Sequence edits in a minibinder designed against PqqD

A tryptophan near the C-terminus is the most distinctive residue of the site considered here on PqqD, the pyrroloquinoline quinone biosynthesis peptide chaperone of Actinomadura. All structures and changes in binding below were predicted by computation, not observed. Every edit was made in the 63-residue binder, and each variant was compared with the parent sequence, the best design up to that point.

Target sequence: MGDHPGRPGQGAGRAGLQVRRAVVAAGRGRARLRAEVNAAEWRPRIRRGIVLRWDGVRESDILLMPERVVVLNPQAGQILRLCDGTRTAADISTILAERFPNAPVATEVPTFLRRIQDQGWFA

Starting binder: EKKKFDIEVVFDLSDKKDEIKKIKNKEDIKKFLEKVKKELEKQGIDPEELLEILEEYLLSLLS

Modelled complex:
Amino acid sequence: MGDHPGRPGQGAGRAGLQVRRAVVAAGRGRARLRAEVNAAEWRPRIRRGIVLRWDGVRESDILLMPERVVVLNPQAGQILRLCDGTRTAADISTILAERFPNAPVATEVPTFLRRIQDQGWFA
Amino acid sequence: EKKKFDIEVVFDLSDKKDEIKKIKNKEDIKKFLEKVKKELEKQGIDPEELLEILEEYLLSLLS
């Protein structure tokens, strides 16, 4: 059963957050929880008042919000369709890895989610 | 430049922030929405859903 020579587990083999290893001792202070929440406990949800829709003219997903319209490429659209508060960021990364096996999902999904959070588009 | 997870802003009302601050009642909202509708139509964007979302937002500012 040892089919993984080189034991990728020594480095964060899933390209996970390095911060997770530093704070993982199970639910420490709030700053450490925030780092873990970004990957293992955070369940992003699109803020009420922002609508995700398919736009048949552009053949793409779009976000409709009060002051702007934002077009999403297919990968971004699939992430945001999963952001309904029921899935952790890690769950979302797992789903996206199945859909885009050649993409660096482990780094790209958390980075994208953080950008959307910084925009204030998550609840 | 190739981005894996990308967003692009295609319509933005940031140049109308001063007009939004002047909105004090539902009639101001209606007038403002008509301006936005014309701008969206000029850019080829279907205005219907955005105007509904914007109206809800503007109404929330009045309360």
């Amino acid at each position: 059963m040892g089919d993984h020579p080189g034991r990728p587990g020594q480095g964060a083999g899933r390209a996970g957050l390095q911060v997770r290893r530093a704070v993982v001792a199970a639910g420490r202070g709030r700053a450490r929880l925030r780092a873990e929440v970004n990957a293992a406990e955070w369940r992003p949800r699109i803020r009420r008042g922002i609508v995700l829709r398919w736009d048949g003219v552009r053949e793409s997903d779009i976000l409709l919000m009060p002051e702007r319209v934002v077009v999403l490429n297919p990968q971004a659209g699939q992430i945001l369709r999963l952001c309904d508060g029921t899935r952790t960021a890690a769950d979302i990364s797992t789903i996206l890895a199945e859909r885009f096996p050649n993409a660096p999902v482990a780094t790209e999904v958390p980075t994208f989610l953080r950008r959307i959070q910084d925009q204030g588009w998550f609840a | 430049e190739k981005k894996k997870f990308d967003i692009e802003v295609v319509f933005d009302l940031s140049d109308k922030k001063d007009e939004i601050k002047k909105i004090k009642n539902k009639e101001d909202i209606k007038k403002f929405l008509e301006k936005v509708k014309k701008e969206l139509e000029k850019q080829g964007i279907d205005p219907e859903e955005l105007l509904e979302i914007l109206e809800e937002y503007l109404l929330s500012l009045l309360s």

1. K4S with I7M came out ahead in the prediction and became the parent sequence. The starting binder had no reliable pose. Now S4, in a loop, made backbone hydrogen bonds to target N73 and E108, and M7, on the binder's strand, lay against target V70, F112, R115, I116 and W121. Flexible methionine plausibly suited this largely hydrophobic pocket, although the edits were not separated.

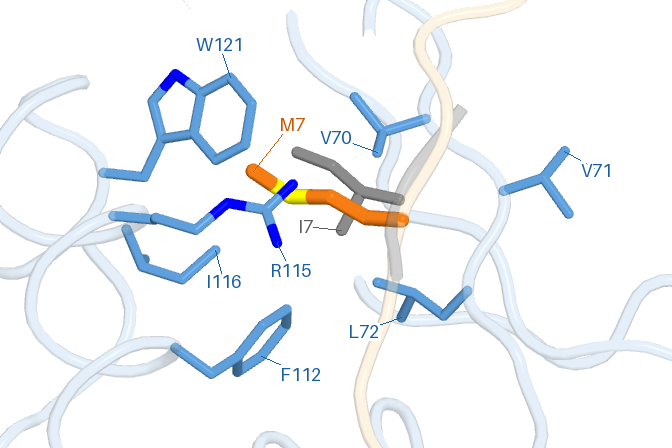
I7M beside target V70, F112, I116 and W121, with the old side chain gray, the new one orange and target residues blue. Each close-up shows one of several predicted models, with close polar atoms joined by dashes; only those that persist from model to model count as bonds in the text.

2. F5L with Y57I came out behind, and the model could not place the binder with confidence. Loop residue F5 had rested on a target patch including A76, I79, L96 and F112, and Y57, in the third helix, on target P66. Either ring's removal could have been responsible.

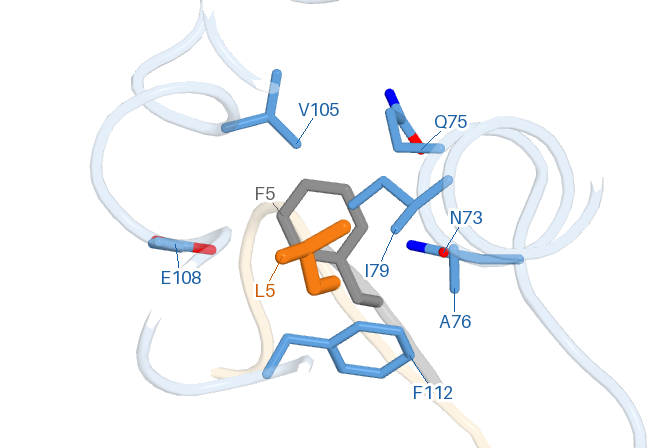
F5L with target A76, I79, V105 and F112.

3. The prediction put M7I with D12R far behind, without a dependable pose. M7 had occupied the W121 pocket, and strand residue D12 had formed a salt bridge with target R68. Branched isoleucine may have fitted poorly, and arginine may have repelled R68.

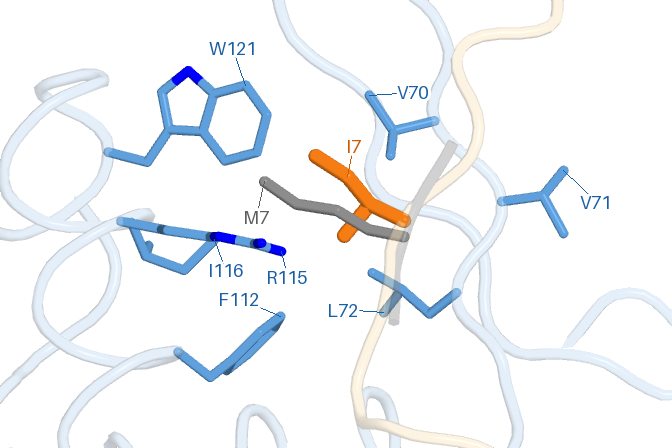
M7I with target V70, F112, I116 and W121.

4. L50F alone came out far ahead and was carried forward. In the third helix, leucine had touched target L64 and V69, whereas phenylalanine lay on P66, R68 and V69. The broad ring probably covered this target turn and strand more fully.

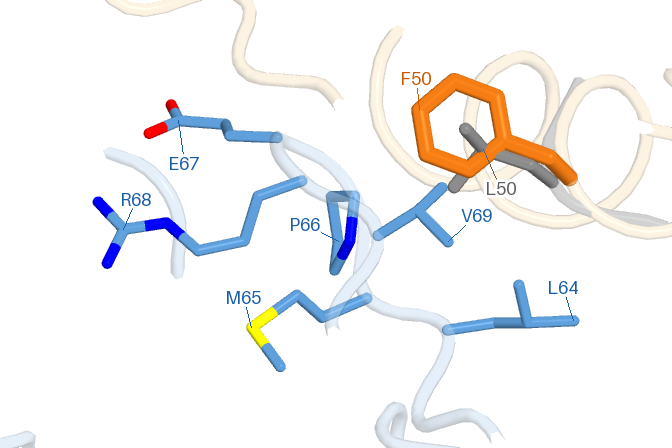
L50F with target L64, P66, R68 and V69.

5. S4Y with D12Y fell far behind in the prediction, leaving the pose uncertain. S4 had hydrogen-bonded to target N73 and E108, while D12 had only grazed E67 and R68. Either bulky ring may have been hard to accommodate.

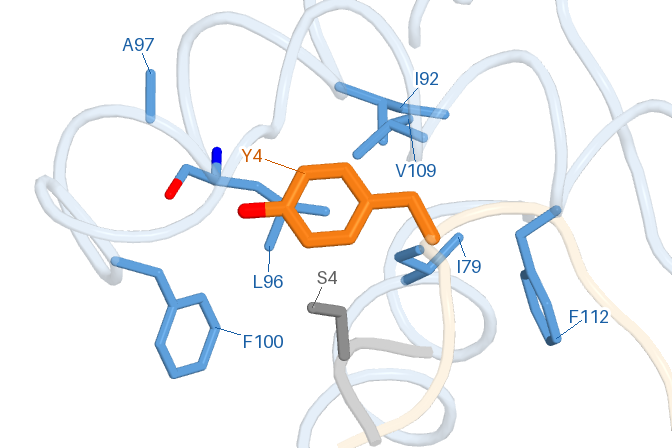
S4Y laid onto the earlier pose, with target I79, L96, F100 and F112.

6. M7Q with F11V also came out far behind, with no trustworthy pose. Glutamine would have brought a polar amide into the hydrophobic W121 pocket. Strand residue F11 had packed on target V69 and paired with its backbone, so the smaller valine may also have contributed.

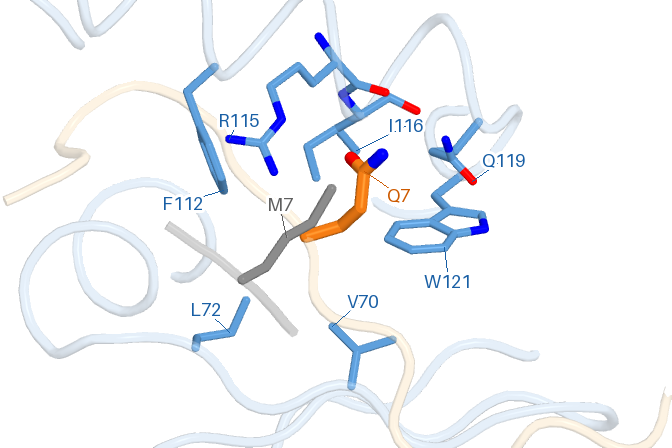
M7Q laid onto the earlier pose, with target V70, F112, I116 and W121.

7. K2Y with F11W came out about level and was not kept. Loop residue K2 had scarcely reached target E108; tyrosine hydrogen-bonded to it and touched A103 and P104. W11 retained the V69 contacts and added target E67. Possibly offsetting this, binder S4 lost its bond to E108 and F50 left target P66.

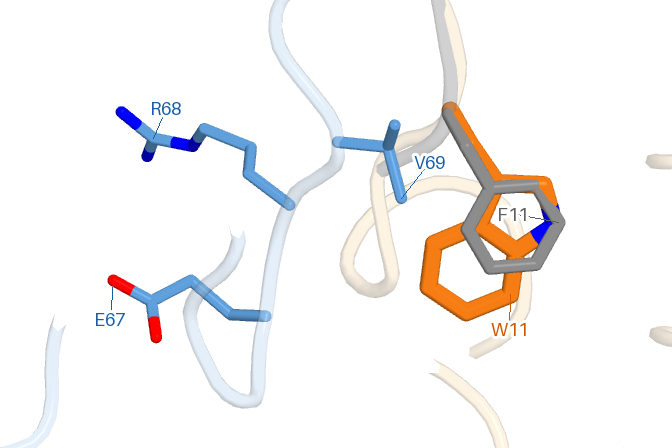
F11W with target E67, R68 and V69.

8. I45V with Y57K moved ahead in the prediction, giving a new parent sequence. Loop residue I45 had brushed target R58, and valine lightly touched D55, I62, V69 and V71 as well. K57 kept tyrosine's contact with target P66 and reached E67, whose negative charge suits lysine. Binder G44 also gained a backbone pairing with R58, so the benefit could have come from either region.

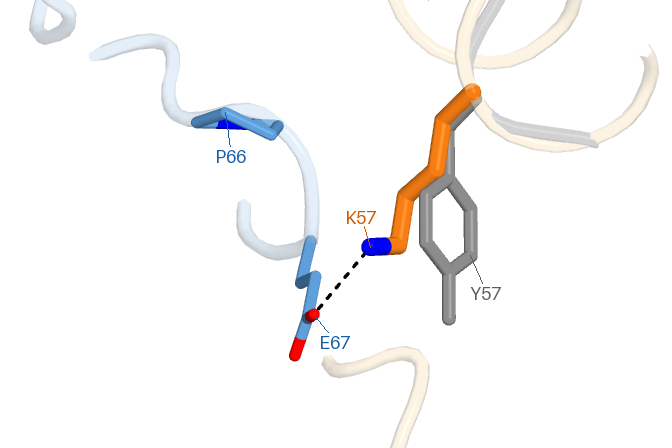
Y57K with target P66 and E67, the old binder laid onto the new pose.

9. D6T with D46A made little predicted difference and was dropped. At loop position 6, threonine kept the backbone bonds to target N73 and traded a salt bridge with target R115 for further N73 contact. A46 preserved the backbone hydrogen bond to target D55, which apparently did not require aspartate.

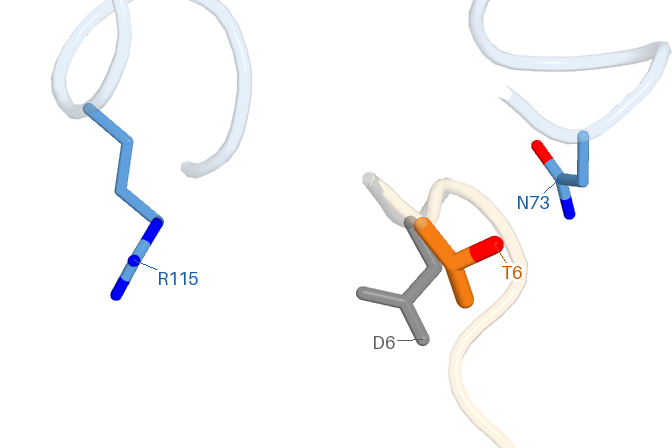
D6T with target N73 and R115.

10. The reversal F50L came out far behind. Phenylalanine had covered target E67, R68 and V69, but leucine reached only L64, and binder G44 lost its pairing with target R58. This supported the inference from variant 4 that the ring anchored the third helix.

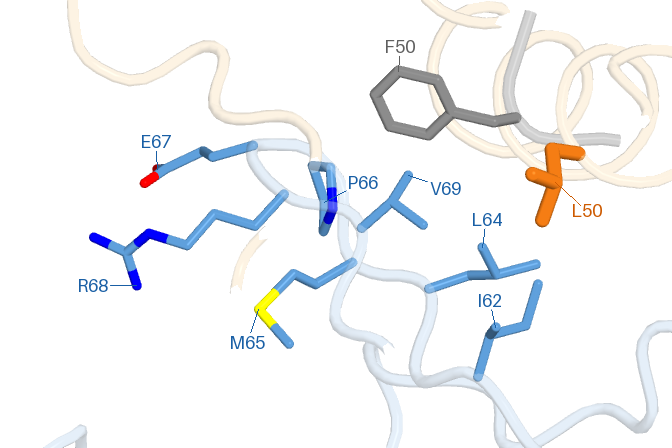
F50L with target L64, E67, R68 and V69.

11. S4Q with M7R landed far behind in the prediction. Q4 kept the backbone bond to target N73 and touched E108. R7 still met target V70 and W121 but lost methionine's packing on F112 and I116, and sat near target R115. Poorer packing and like-charge repulsion made position 7 the likelier cause.

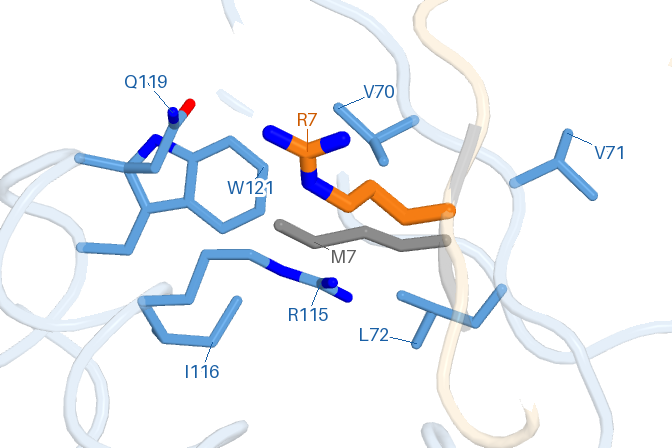
M7R with target V70, R115, I116 and W121.

12. S4I with Q43E was roughly even with the parent sequence, which stayed. I4 retained the N73 bond and added packing on target Q75, A103 and P104, while binder D6 lost its salt bridge. In the second helix, E43 made the same backbone bond to target R58 as glutamine, without forming a salt bridge.

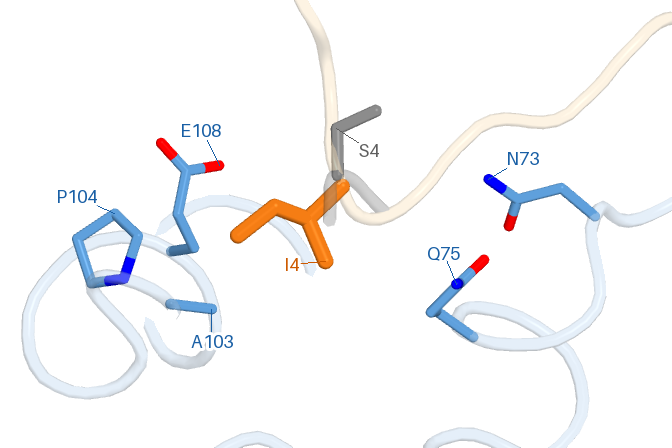
S4I with target N73, Q75, A103 and P104.

13. D6T alone came out neither ahead nor behind and was set aside. Threonine again exchanged the target R115 salt bridge for closer contact with N73, and binder E8 gained a bridge to target R58. The charge at position 6 therefore appeared dispensable.

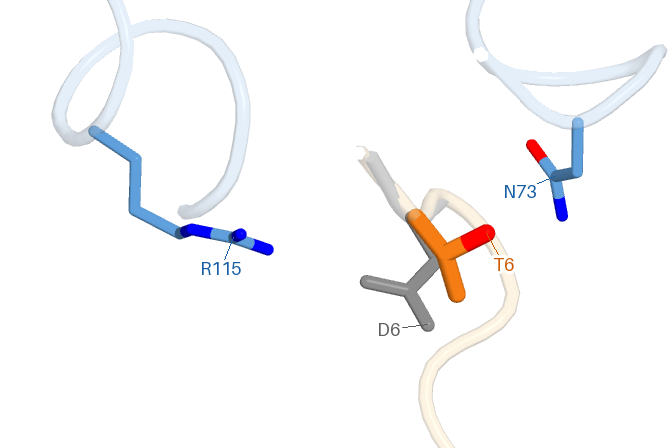
D6T with target N73 and R115.

14. F5P with G44K came out ahead in the prediction, and both edits were kept. Proline gave up phenylalanine's extensive packing and made a backbone hydrogen bond to target N73, while binder D6 moved against target F112. K44 paired with the target R58 backbone as glycine had. The contacts did not explain the gain, though proline may have stiffened the loop.

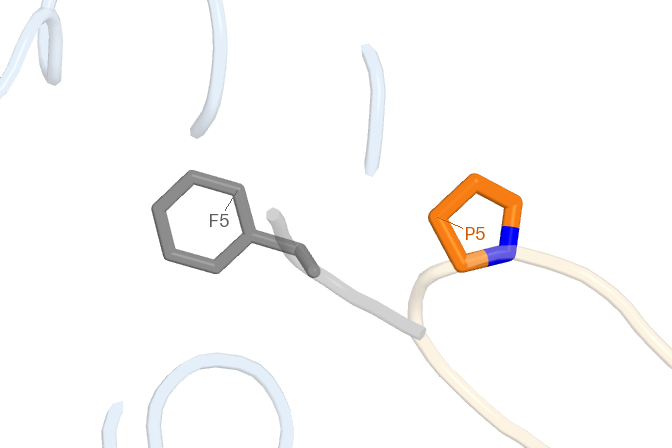
F5P with the old binder laid onto the new pose and no target residue close enough to be drawn.

15. D6G with F50I dropped far behind. Glycine kept backbone bonding to target N73 but lost F112 and R115. Isoleucine lay on target L64 and V69 instead of R68 and V69, and binder K44 lost its R58 pairing. This resembled F50L, although glycine's flexibility may have added to the predicted loss.

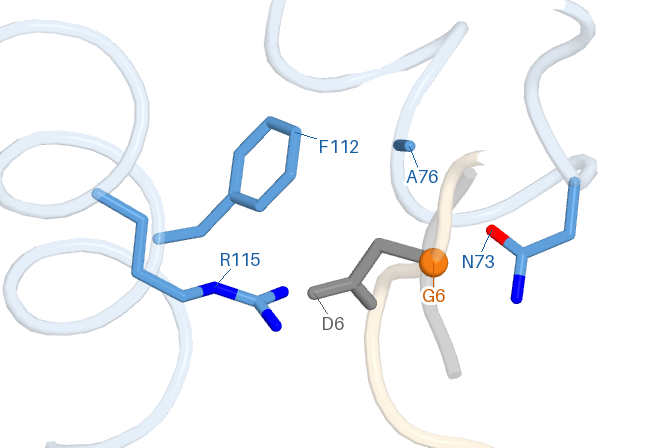
D6G with target N73, F112 and R115.

16. F11L with K17R left the prediction essentially unchanged and was not adopted. Leucine reproduced phenylalanine's packing and backbone pairing with target V69. In the first helix, where K17 had made no lasting contact, arginine formed a salt bridge with target E67, but binder K57 stopped packing there.

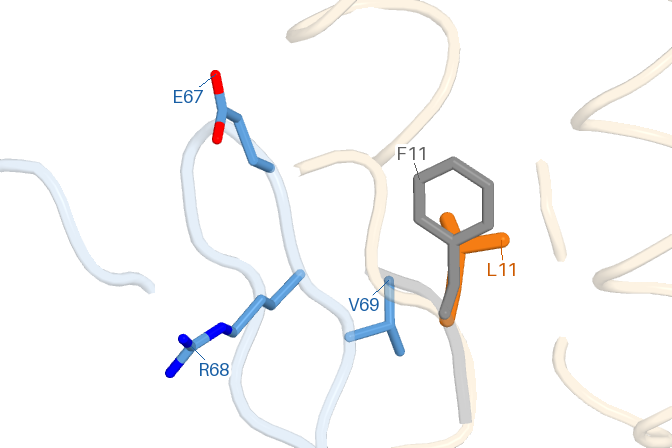
F11L with target E67, R68 and V69.

17. V45I with I53L came out about even, so the parent sequence stood. I45 only grazed target R58. In the third helix, L53 extended isoleucine's contact with target L64 to G49, V51, M65 and P66. The added packing may have been offset by lost polar contacts, including binder D12 with target R68 and binder D46 with target D55.

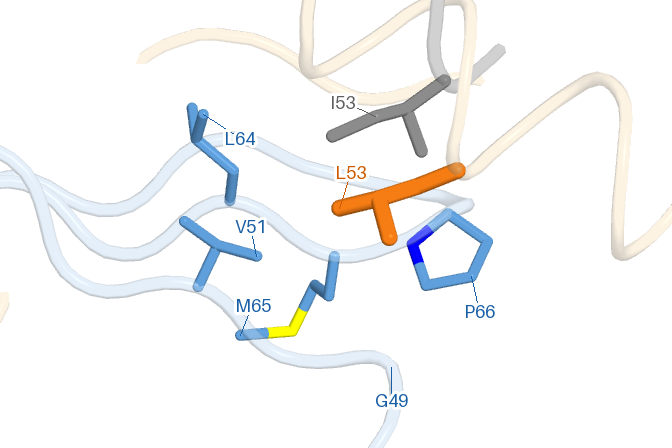
I53L with target V51, L64, M65 and P66.

18. S14R finished level in the prediction and was not retained. Serine, in the first helix, had no persistent target contact. Arginine approached the like-charged target R68, and binder D12 lost its salt bridge there, suggesting that this bridge contributed little.

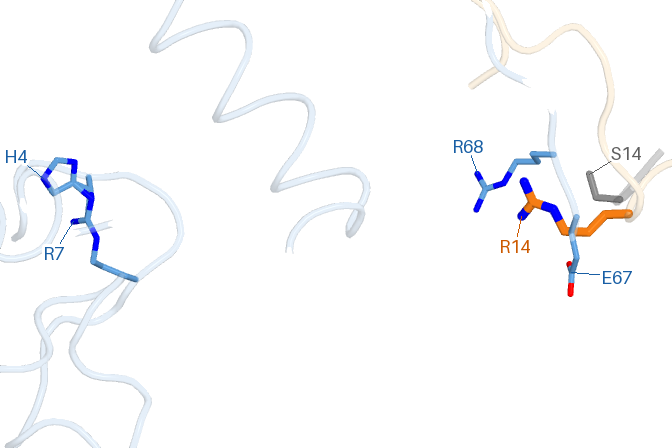
S14R with target H4, R7, E67 and R68.

The best design overall was variant 14, which carried K4S, F5P, I7M, G44K, I45V, L50F and Y57K. It came out far ahead of the starting binder in the prediction, with a confidently modelled interface.

Final binder: EKKSPDMEVVFDLSDKKDEIKKIKNKEDIKKFLEKVKKELEKQKVDPEEFLEILEEKLLSLLS

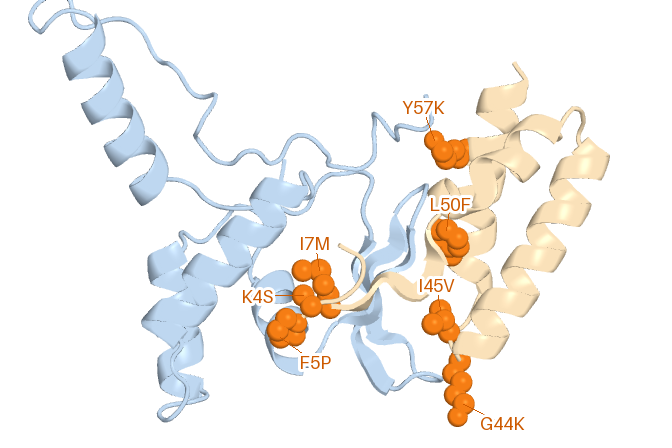
The final complex, with the target pale blue, the binder pale orange and side chains that differ from the start as orange spheres.

The predictions favored a binder whose residues 6 to 13 ran along the target's strand, pairing backbones with N73, V71, V69 and E67, while binder residues 43 to 46 hydrogen-bonded to target R58 and D55. Phenylalanine at binder position 50, over target R68 and V69, was the best-supported side chain. Methionine was favored at position 7, against target V70, I116 and W121; every variant with isoleucine, glutamine or arginine there fell far behind, though each carried a second edit.

Proline at binder position 5 and lysine at 57, near target E67, were favored as parts of paired edits. Position 11 accepted leucine, phenylalanine or tryptophan, and position 6 aspartate or threonine. The predictions argued against aliphatic residues at 50 and, less directly, polar or charged residues at 7 and bulky replacements at 12. Extra packing or salt bridges at the edges of the interface did not reliably improve predicted binding.